Q: The target is acylphosphatase, with this sequence: MKKRLEAKVYGRVQVVMFRDFTQRNARKLGLTGFARNETDGTVWVVAEGEEEKLKLLLAKLNRGPMFARVEEVEIEWKEPSGKFRDFAIEYAN

The starting antibody Fv, numbered sequentially along each chain, is: VH: QVQLVQSGAEVKKPGASVKVSCKAFGYTRTDRGLHWVRQAPGQGLEWVGWIIPRYRRTRYAQKFQGRVTMTRDTSISTAYMELSRLRSDDTAVYYCARANANLGKGFDSWGQGTMVTVSS VL: DIQMTQSPSSVSASVGDRVTIACQASQYINNFLNWYQQRPGKAPQLLIYKASSLQSGVPSRFSGSGSGTDFTLTINSLQPEDFATYYCQQLFIVPLTFGGGTKLEIK

In silico complex, binder last:
């Protein structure tokens, strides 16, 4: 079943290749969406795809890349928009 | 080396409030999350909630939502947990515990516990 | 919420014995599972984090294994100081729930 995962990742999660890590794992899992650094030091992740694959991505987000320190992953499940074609890295304005 | 020292035991009547303090001593980082865990007599551990000063965030277990408030005074390295509208089943030892910044490391430092007894 | 089920609730053993304690999560938690030891009258102490990593200062006779939903704490060659209550805890999503505990008693 297709779902949308929205996640806010707290911790030492910027400047540790977190967005690149997320993009690689999401693409490998066939998920679409984006990852973005936020001005409060968190990483915002929106992912759409098969619910079981989204759960695997969530496990990756909780782990993070080698030098990340993930303190919390705050999540919300939503209905997919269907508007994403790939998994991108976005930049805050 | 971090030490967490909690306020002394409290005896309260139903309907009252209690405020437990947890003071950090030694070489501490004030940006670390602090968790509160309770243990009723003869029972297991129950997570109450946490506060992360870095993000000005609190999270409470649902059963305590609306009755618990967690705060910090960084000037004296002290955290507080206040529980209101006390019931007899709130009788427990309340622990503060320092979280590692990494979610996978859990609670590496614990206070000595504060016994809160709620009785008529 | 994720429910954590520990078994057995208690076990009697002798110094030198090998003891295995199980913990099961009600849903997938990867390896976000900790083990704590609580001696009578004392606060809990972290033994193992991320299912299998030994906390600094903890003797090597303690080990943890598992991932997903099924986890095990093993204590090899029990010592007198190991008679305590052991708790697992998931750290995957809040609330950060604990297992019901396993009391390890002297035979």
């Amino acid at each position: 079943m297709k779902k949308r995962l929205e996640a806010k990742v707290y911790g030492r999660v910027q400047v540790v290749m977190f967005r690149d890590f997320t993009q690689r794992n999401a693409r490998k899992l066939g998920l679409t969406g984006f990852a973005r650094n936020e001005t409060d030091g968190t990483v915002w992740v929106v992912a759409e795809g098969e619910e079981e694959k989204l759960k695997l991505l969530l496990a990756k987000l909780n782990r993070g890349p080698m030098f990340a320190r993930v303190e919390e992953v705050e999540i919300e499940w939503k209905e997919p928009s269907g508007k994403f074609r790939d998994f991108a890295i976005e930049y805050a304005n | 080396q971090v030490q967490l020292v909690q306020s002394g035991a409290e005896v309260k009547k139903p309907g009252a409030s209690v405020k437990v303090s947890c003071k950090a001593f030694g070489y501490t980082r004030t940006d670390r999350g602090l968790h509160w865990v309770r243990q009723a007599p003869g029972q297991g551990l129950e997570w109450v909630g946490w506060i992360i000063p870095r993000y000005r965030r609190t999270r409470y277990a649902q059963k305590f939502q609306g009755r618990v408030t967690m705060t910090r005074d960084t000037s004296i390295s002290t955290a507080y947990m206040e529980l209101s509208r006390l019931r007899s089943d709130d009788t427990a030892v309340y622990y503060c515990a320092r979280a590692n910044a990494n979610l996978g490391k859990g609670f590496d430092s614990w206070g000595q516990g504060t016994m809160v007894t709620v009785s008529s | 919420d994720i429910q954590m089920t520990q078994s057995p609730s208690s076990v009697s053993a002798s110094v030198g014995d090998r003891v295995t304690i199980a913990c099961q999560a009600s849903q997938y938690i990867n390896n976000f599972l900790n083990w704590y030891q609580q001696r009578p009258g004392k606060a809990p102490q972290l033994l193992i984090y991320k299912a299998s990593s030994l906390q600094s200062g903890v003797p090597s006779r303690f080990s943890g294994s598992g991932s997903g939903t099924d986890f095990t704490l093993t204590i090899n060659s029990l010592q007198p100081e190991d008679f305590a209550t052991y708790y697992c805890q998931q750290l995957f999503i809040v609330p950060l729930t604990f297992g019901g505990g396993t009391k390890l008693e002297i035979k």

A: All structures and outcomes discussed here are computed predictions, not measurements.

Q: What does heavy-chain R32→D + I52→L do?

A: The starting design has no reliable pose, so the old contacts are unknown. The variant scores above it and becomes the parent, the design that further mutations build on. Heavy-chain L52, in CDR-H2, rests against target Y10, while D32, in CDR-H1, has no consistent partner. Leucine may fit the aromatic ring better, but either mutation could be responsible.

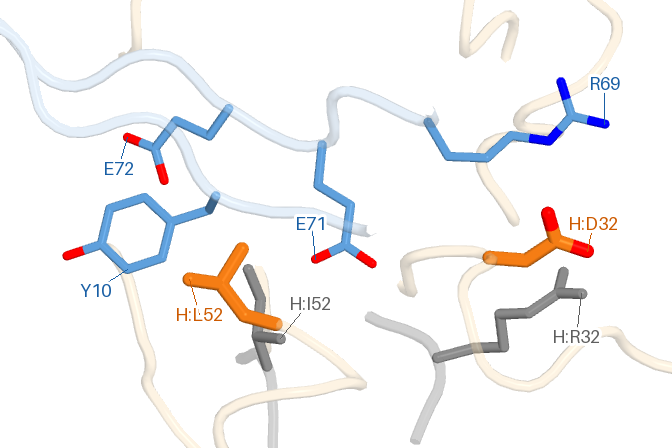
Heavy-chain R32→D + I52→L near target Y10, R69, E71 and E72, with old side chains gray, new ones orange and target residues blue. Throughout, dashed lines are the polar contacts of just the one model drawn; a bond that most other predictions lack is treated as absent in the text.

Q: And heavy-chain Y55→L?

A: This CDR-H2 tyrosine lies against target Y10, G11 and T42 and hydrogen-bonds to the G11 backbone. The variant scores below the parent and cannot be placed with confidence. Leucine has neither the flat ring nor the hydroxyl, which probably help seat the loop.

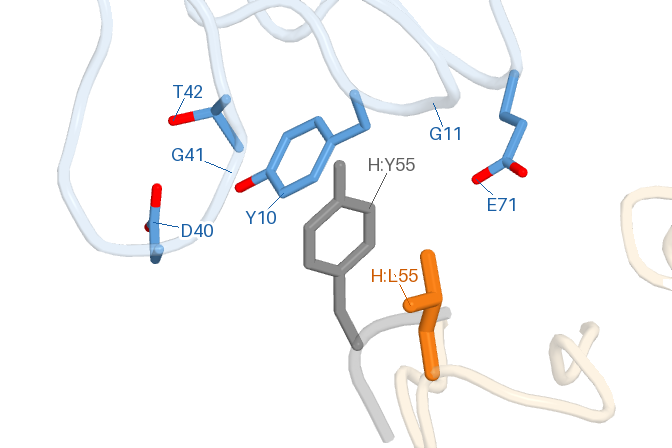
Heavy-chain Y55→L beside target Y10, G11 and T42.

Q: What about light-chain N30→S?

A: The asparagine, in CDR-L1, sits against A59 on a target helix. Serine scores above the parent and is kept. It only grazes A59, suggesting that a smaller side chain fits more comfortably here.

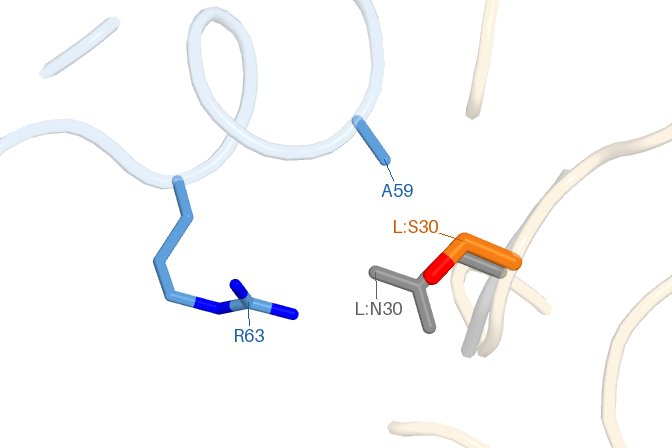
Light-chain N30→S near target A59 and R63.

Q: How does heavy-chain R54→E fare?

A: This CDR-H2 arginine contacts target G11, R12 and E71, and its backbone hydrogen-bonds to E71. The variant scores far below the parent. Glutamate finds no lasting contact, and heavy-chain K105 loses its hydrogen bond to the target E71 backbone, although light-chain F32 gains contact with target R63. Repulsion from acidic E71 is a plausible cause.

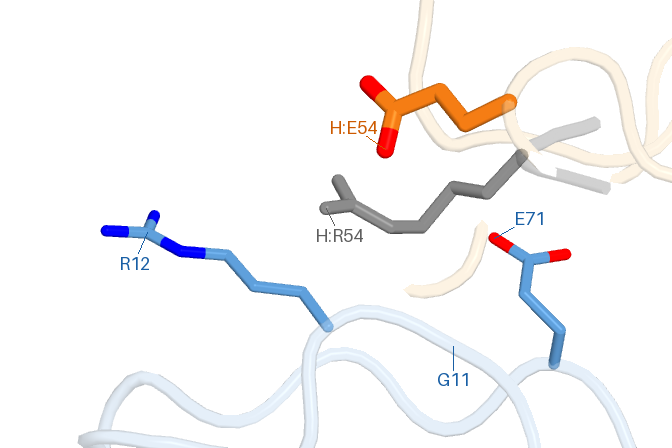
Heavy-chain R54→E with target G11, R12 and E71.

Q: What happens with light-chain Y28→M + I93→W?

A: Y28, in CDR-L1, leans on target K55 and L56, while I93, in CDR-L3, brushes target I75. Together the mutations score far below the parent, and no dependable pose emerges. Losing the ring against the helix could hurt, as could crowding by tryptophan; the effects cannot be separated.

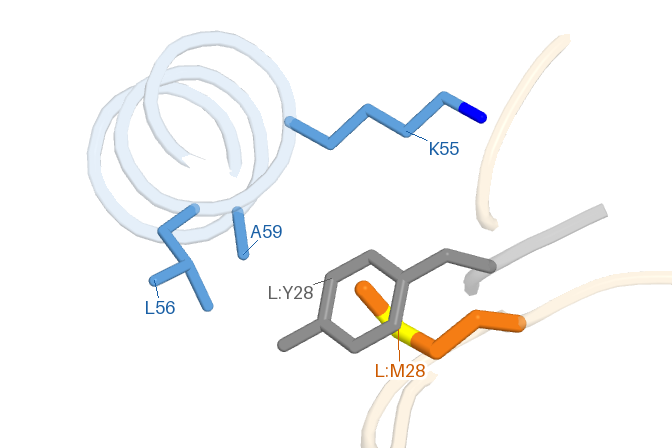
Light-chain Y28→M beside target K55, L56 and A59.

Q: And heavy-chain K105→R + light-chain S30→I?

A: K105, in CDR-H3, touches target E71 and hydrogen-bonds to the backbones of V70 and E71; light-chain S30 just reaches target A59. This pair scores far below the parent. The arginine still touches E71 but bonds to target N62 instead, and the isoleucine presses on A59. The salt bridge to target R69 passes from heavy-chain D31 to D32, and heavy-chain R54 leaves target G11 and R12. Either larger side chain might be nudging the binder out of position.

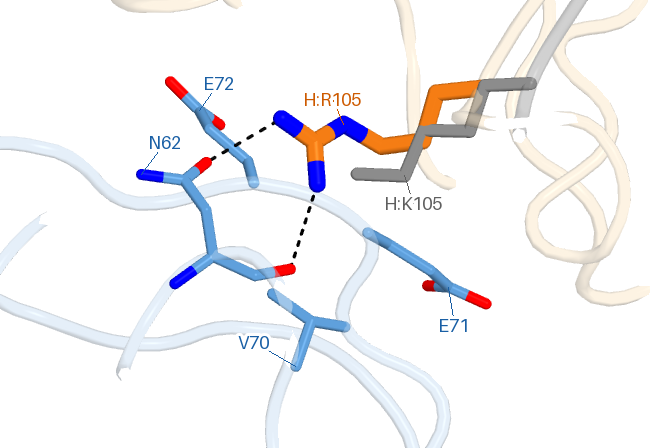
Heavy-chain K105→R among target N62, V70, E71 and E72.

Q: What does light-chain S30→I do alone?

A: The serine has only its glancing contact with target A59. Isoleucine scores far below the parent, so it could account for the previous drop without the arginine. It lies against A59 while light-chain Y28 loses target K55. With serine also favored over asparagine, the likely explanation is limited room beside the helix.

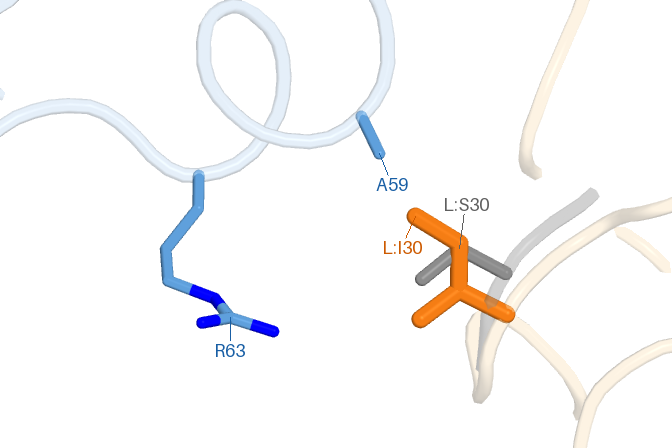
Light-chain S30→I near target A59 and R63.

Q: What about heavy-chain R56→D?

A: This CDR-H2 arginine has no regular contact with the target. The variant scores above the parent and replaces it. Aspartate has no partner either, though light-chain F32 now meets target R63. The altered charge may act indirectly, but local contacts don't explain the gain.

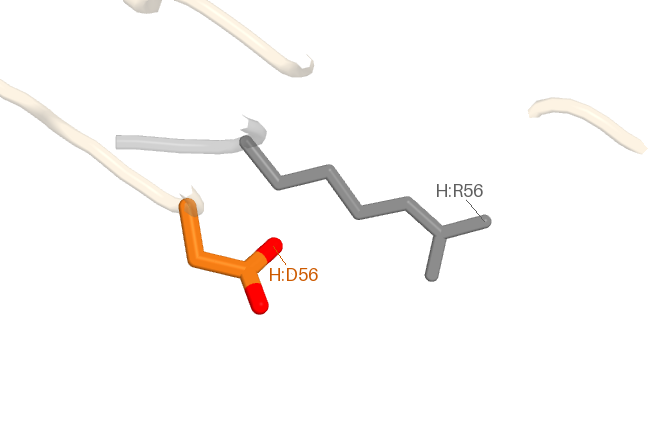
Heavy-chain R56→D, with no target residue close enough to draw.

Q: And light-chain L91→N?

A: The leucine, in CDR-L3, lightly touches target N62. Asparagine scores below the parent. That small contact disappears, and a polar side chain may also support the loop's own packing less well.

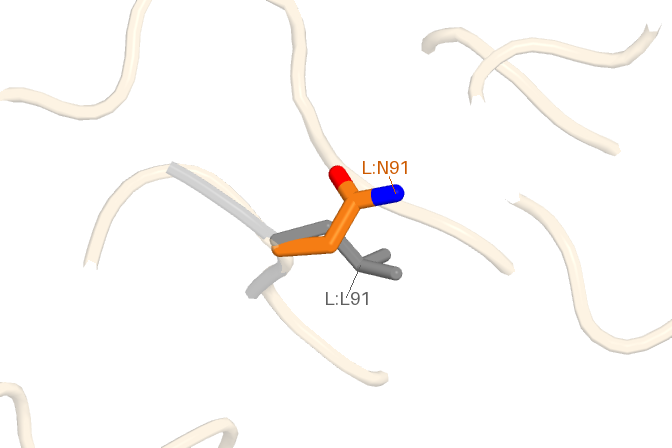
Light-chain L91→N, with no target residue within drawing range.

Q: How does heavy-chain R29→F + light-chain V94→A turn out?

A: R29, in CDR-H1, puts its positive charge near target R69, and V94, in CDR-L3, contacts target E72. The variant scores far above the parent, and both mutations carry forward.

Neither new residue holds a target contact, but the interface rearranges. Heavy-chain D31 gains a backbone hydrogen bond to target R69, heavy-chain H35 bonds to target E72, and heavy-chain W50 settles against target E74. Meanwhile heavy-chain R54 leaves target G11, and target E72 loses its salt bridge with heavy-chain R57 and its contact with heavy-chain R59. Less repulsion and more room near E72 are both plausible reasons, though neither mutation is isolated.

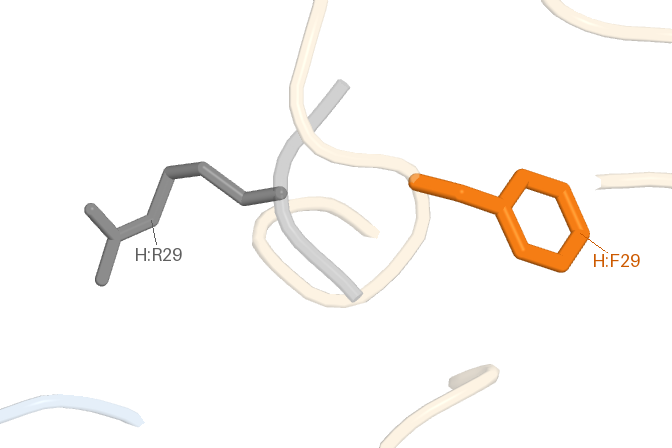
Heavy-chain R29→F, with the old binder overlaid on the new pose and no target residue near enough to draw.

Q: What comes of heavy-chain R54→I + light-chain F92→G?

A: In this parent R54 only skims target E71, while F92, in CDR-L3, rests on target L58 and A59. The combination scores far below the parent. Neither replacement engages the target, and the pose shifts: heavy-chain H35, W50 and L52 lose target E72, E74 and Y10, respectively. Removing the phenyl ring may cost an anchor on the helix, although losing the arginine could contribute.

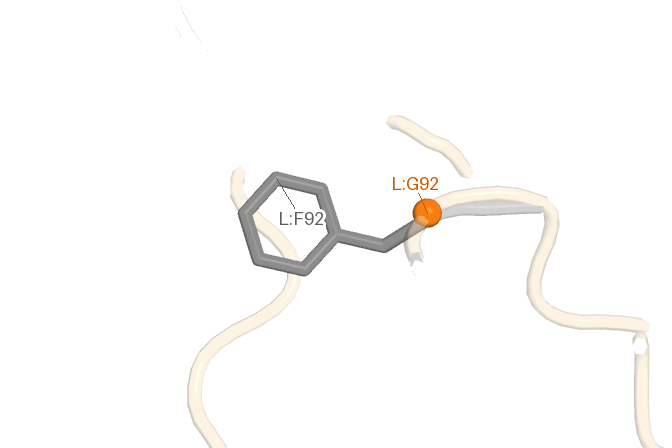
Light-chain F92→G, with the old binder superimposed on the new pose and no target residue in drawing range.

Q: And heavy-chain D31→N + N102→W?

A: Both hydrogen-bond to target R69, D31 through its backbone in CDR-H1 and N102 from CDR-H3. The variant scores about level with the parent, which stays. N31 keeps the backbone bond, which needs no particular side chain, and W102 lies against target A68 and R69. That packing may offset the lost hydrogen bond.

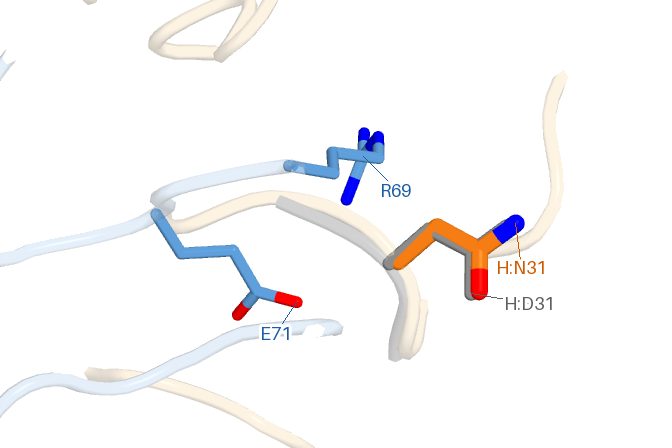
Heavy-chain D31→N near target R69 and E71.

Q: What about heavy-chain A101→K + N102→E?

A: In CDR-H3, A101 nestles against target R69 and E71, and N102 bonds to R69. This variant scores far below the parent. The lysine touches only R69, and the glutamate has no stable partner. Heavy-chain L52 gains target E71, but heavy-chain H35 loses its bond to target E72. The new charges look complementary to E71 and R69, yet form no salt bridges, perhaps because the longer side chains don't fit.

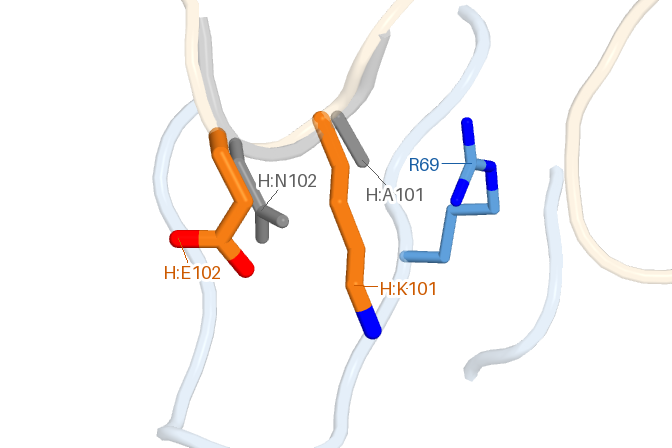
Heavy-chain A101→K + N102→E near target R69, with the old binder overlaid on the new pose.

Q: What does heavy-chain G106→A do?

A: This CDR-H3 glycine makes no sustained target contact. Alanine scores about the same as the parent and is not kept. It also stays off the target, while heavy-chain K105 gains a hydrogen bond to target N62 and heavy-chain H35 loses one to target E72. These changes may cancel.

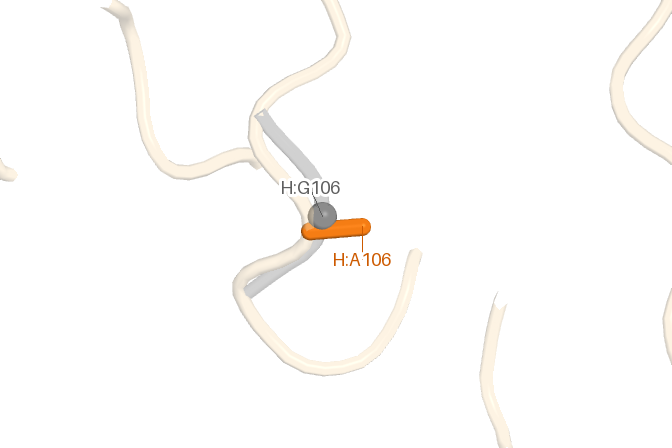
Heavy-chain G106→A, with no target residue close enough to show.

Q: And heavy-chain K105→G + G106→A?

A: K105 lies along target E71 and E72 and forms a salt bridge with E72; G106 has no partner. The pair scores roughly even with the parent, which is retained. Neither new residue holds on to the target. Since the alanine alone changes little, the lysine appears dispensable here, perhaps because its salt bridge barely repays the cost of shedding water.

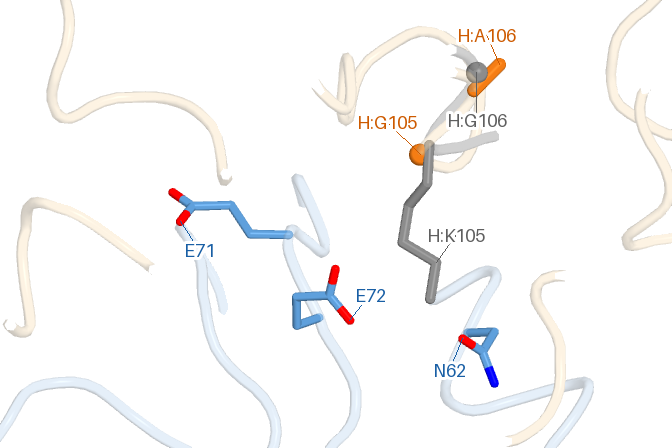
Heavy-chain K105→G + G106→A near target N62, E71 and E72.

Q: Which design is best overall?

A: The one carrying heavy-chain R29→F + R32→D + I52→L + R56→D and light-chain N30→S + V94→A. It scores far above the start and has a confidently predicted interface.

Its sequence is: VH: QVQLVQSGAEVKKPGASVKVSCKAFGYTFTDDGLHWVRQAPGQGLEWVGWILPRYDRTRYAQKFQGRVTMTRDTSISTAYMELSRLRSDDTAVYYCARANANLGKGFDSWGQGTMVTVSS VL: DIQMTQSPSSVSASVGDRVTIACQASQYISNFLNWYQQRPGKAPQLLIYKASSLQSGVPSRFSGSGSGTDFTLTINSLQPEDFATYYCQQLFIAPLTFGGGTKLEIK

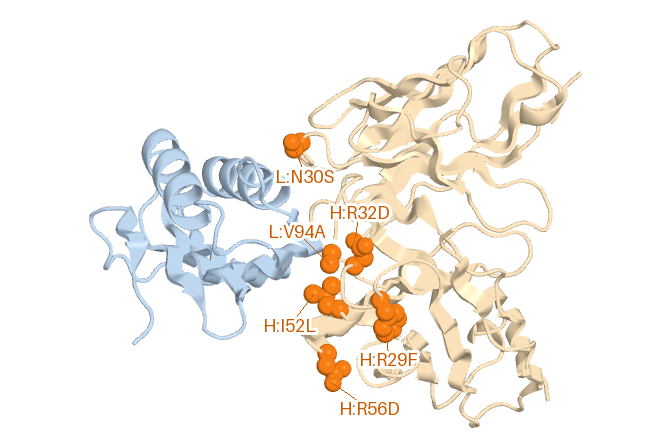
The whole final complex, with the target pale blue, the binder pale orange and side chains that differ from the start as orange spheres.

Q: What does this target want from a binder?

A: The predictions favor a heavy chain that covers the target's strands. Heavy-chain L52 and Y55 pack around target Y10, with tyrosine preferred over leucine at 55. Target R69 takes a salt bridge from heavy-chain D32 and hydrogen bonds from heavy-chain N102 and the D31 backbone, with small A101 alongside. The acidic target pair E72 and E74 meets heavy-chain H35 and W50, and E74 forms salt bridges with heavy-chain R57 and R59.

On the target helix from K55 to N62, they favor aromatic packing by light-chain Y28, F32 and F92, supported by hydrophobic L91 and I93 and a small residue at light-chain 30.

They disfavor bulk at light-chain 30 and glutamate at heavy-chain 54. Paired mutations also suggest avoiding positive charge at heavy-chain 29, long charged residues at heavy-chain 101 and 102, and loss of the rings at light-chain 28 and 92. Heavy-chain 31, 105 and 106 tolerate some change, so a modelled contact need not add to predicted affinity.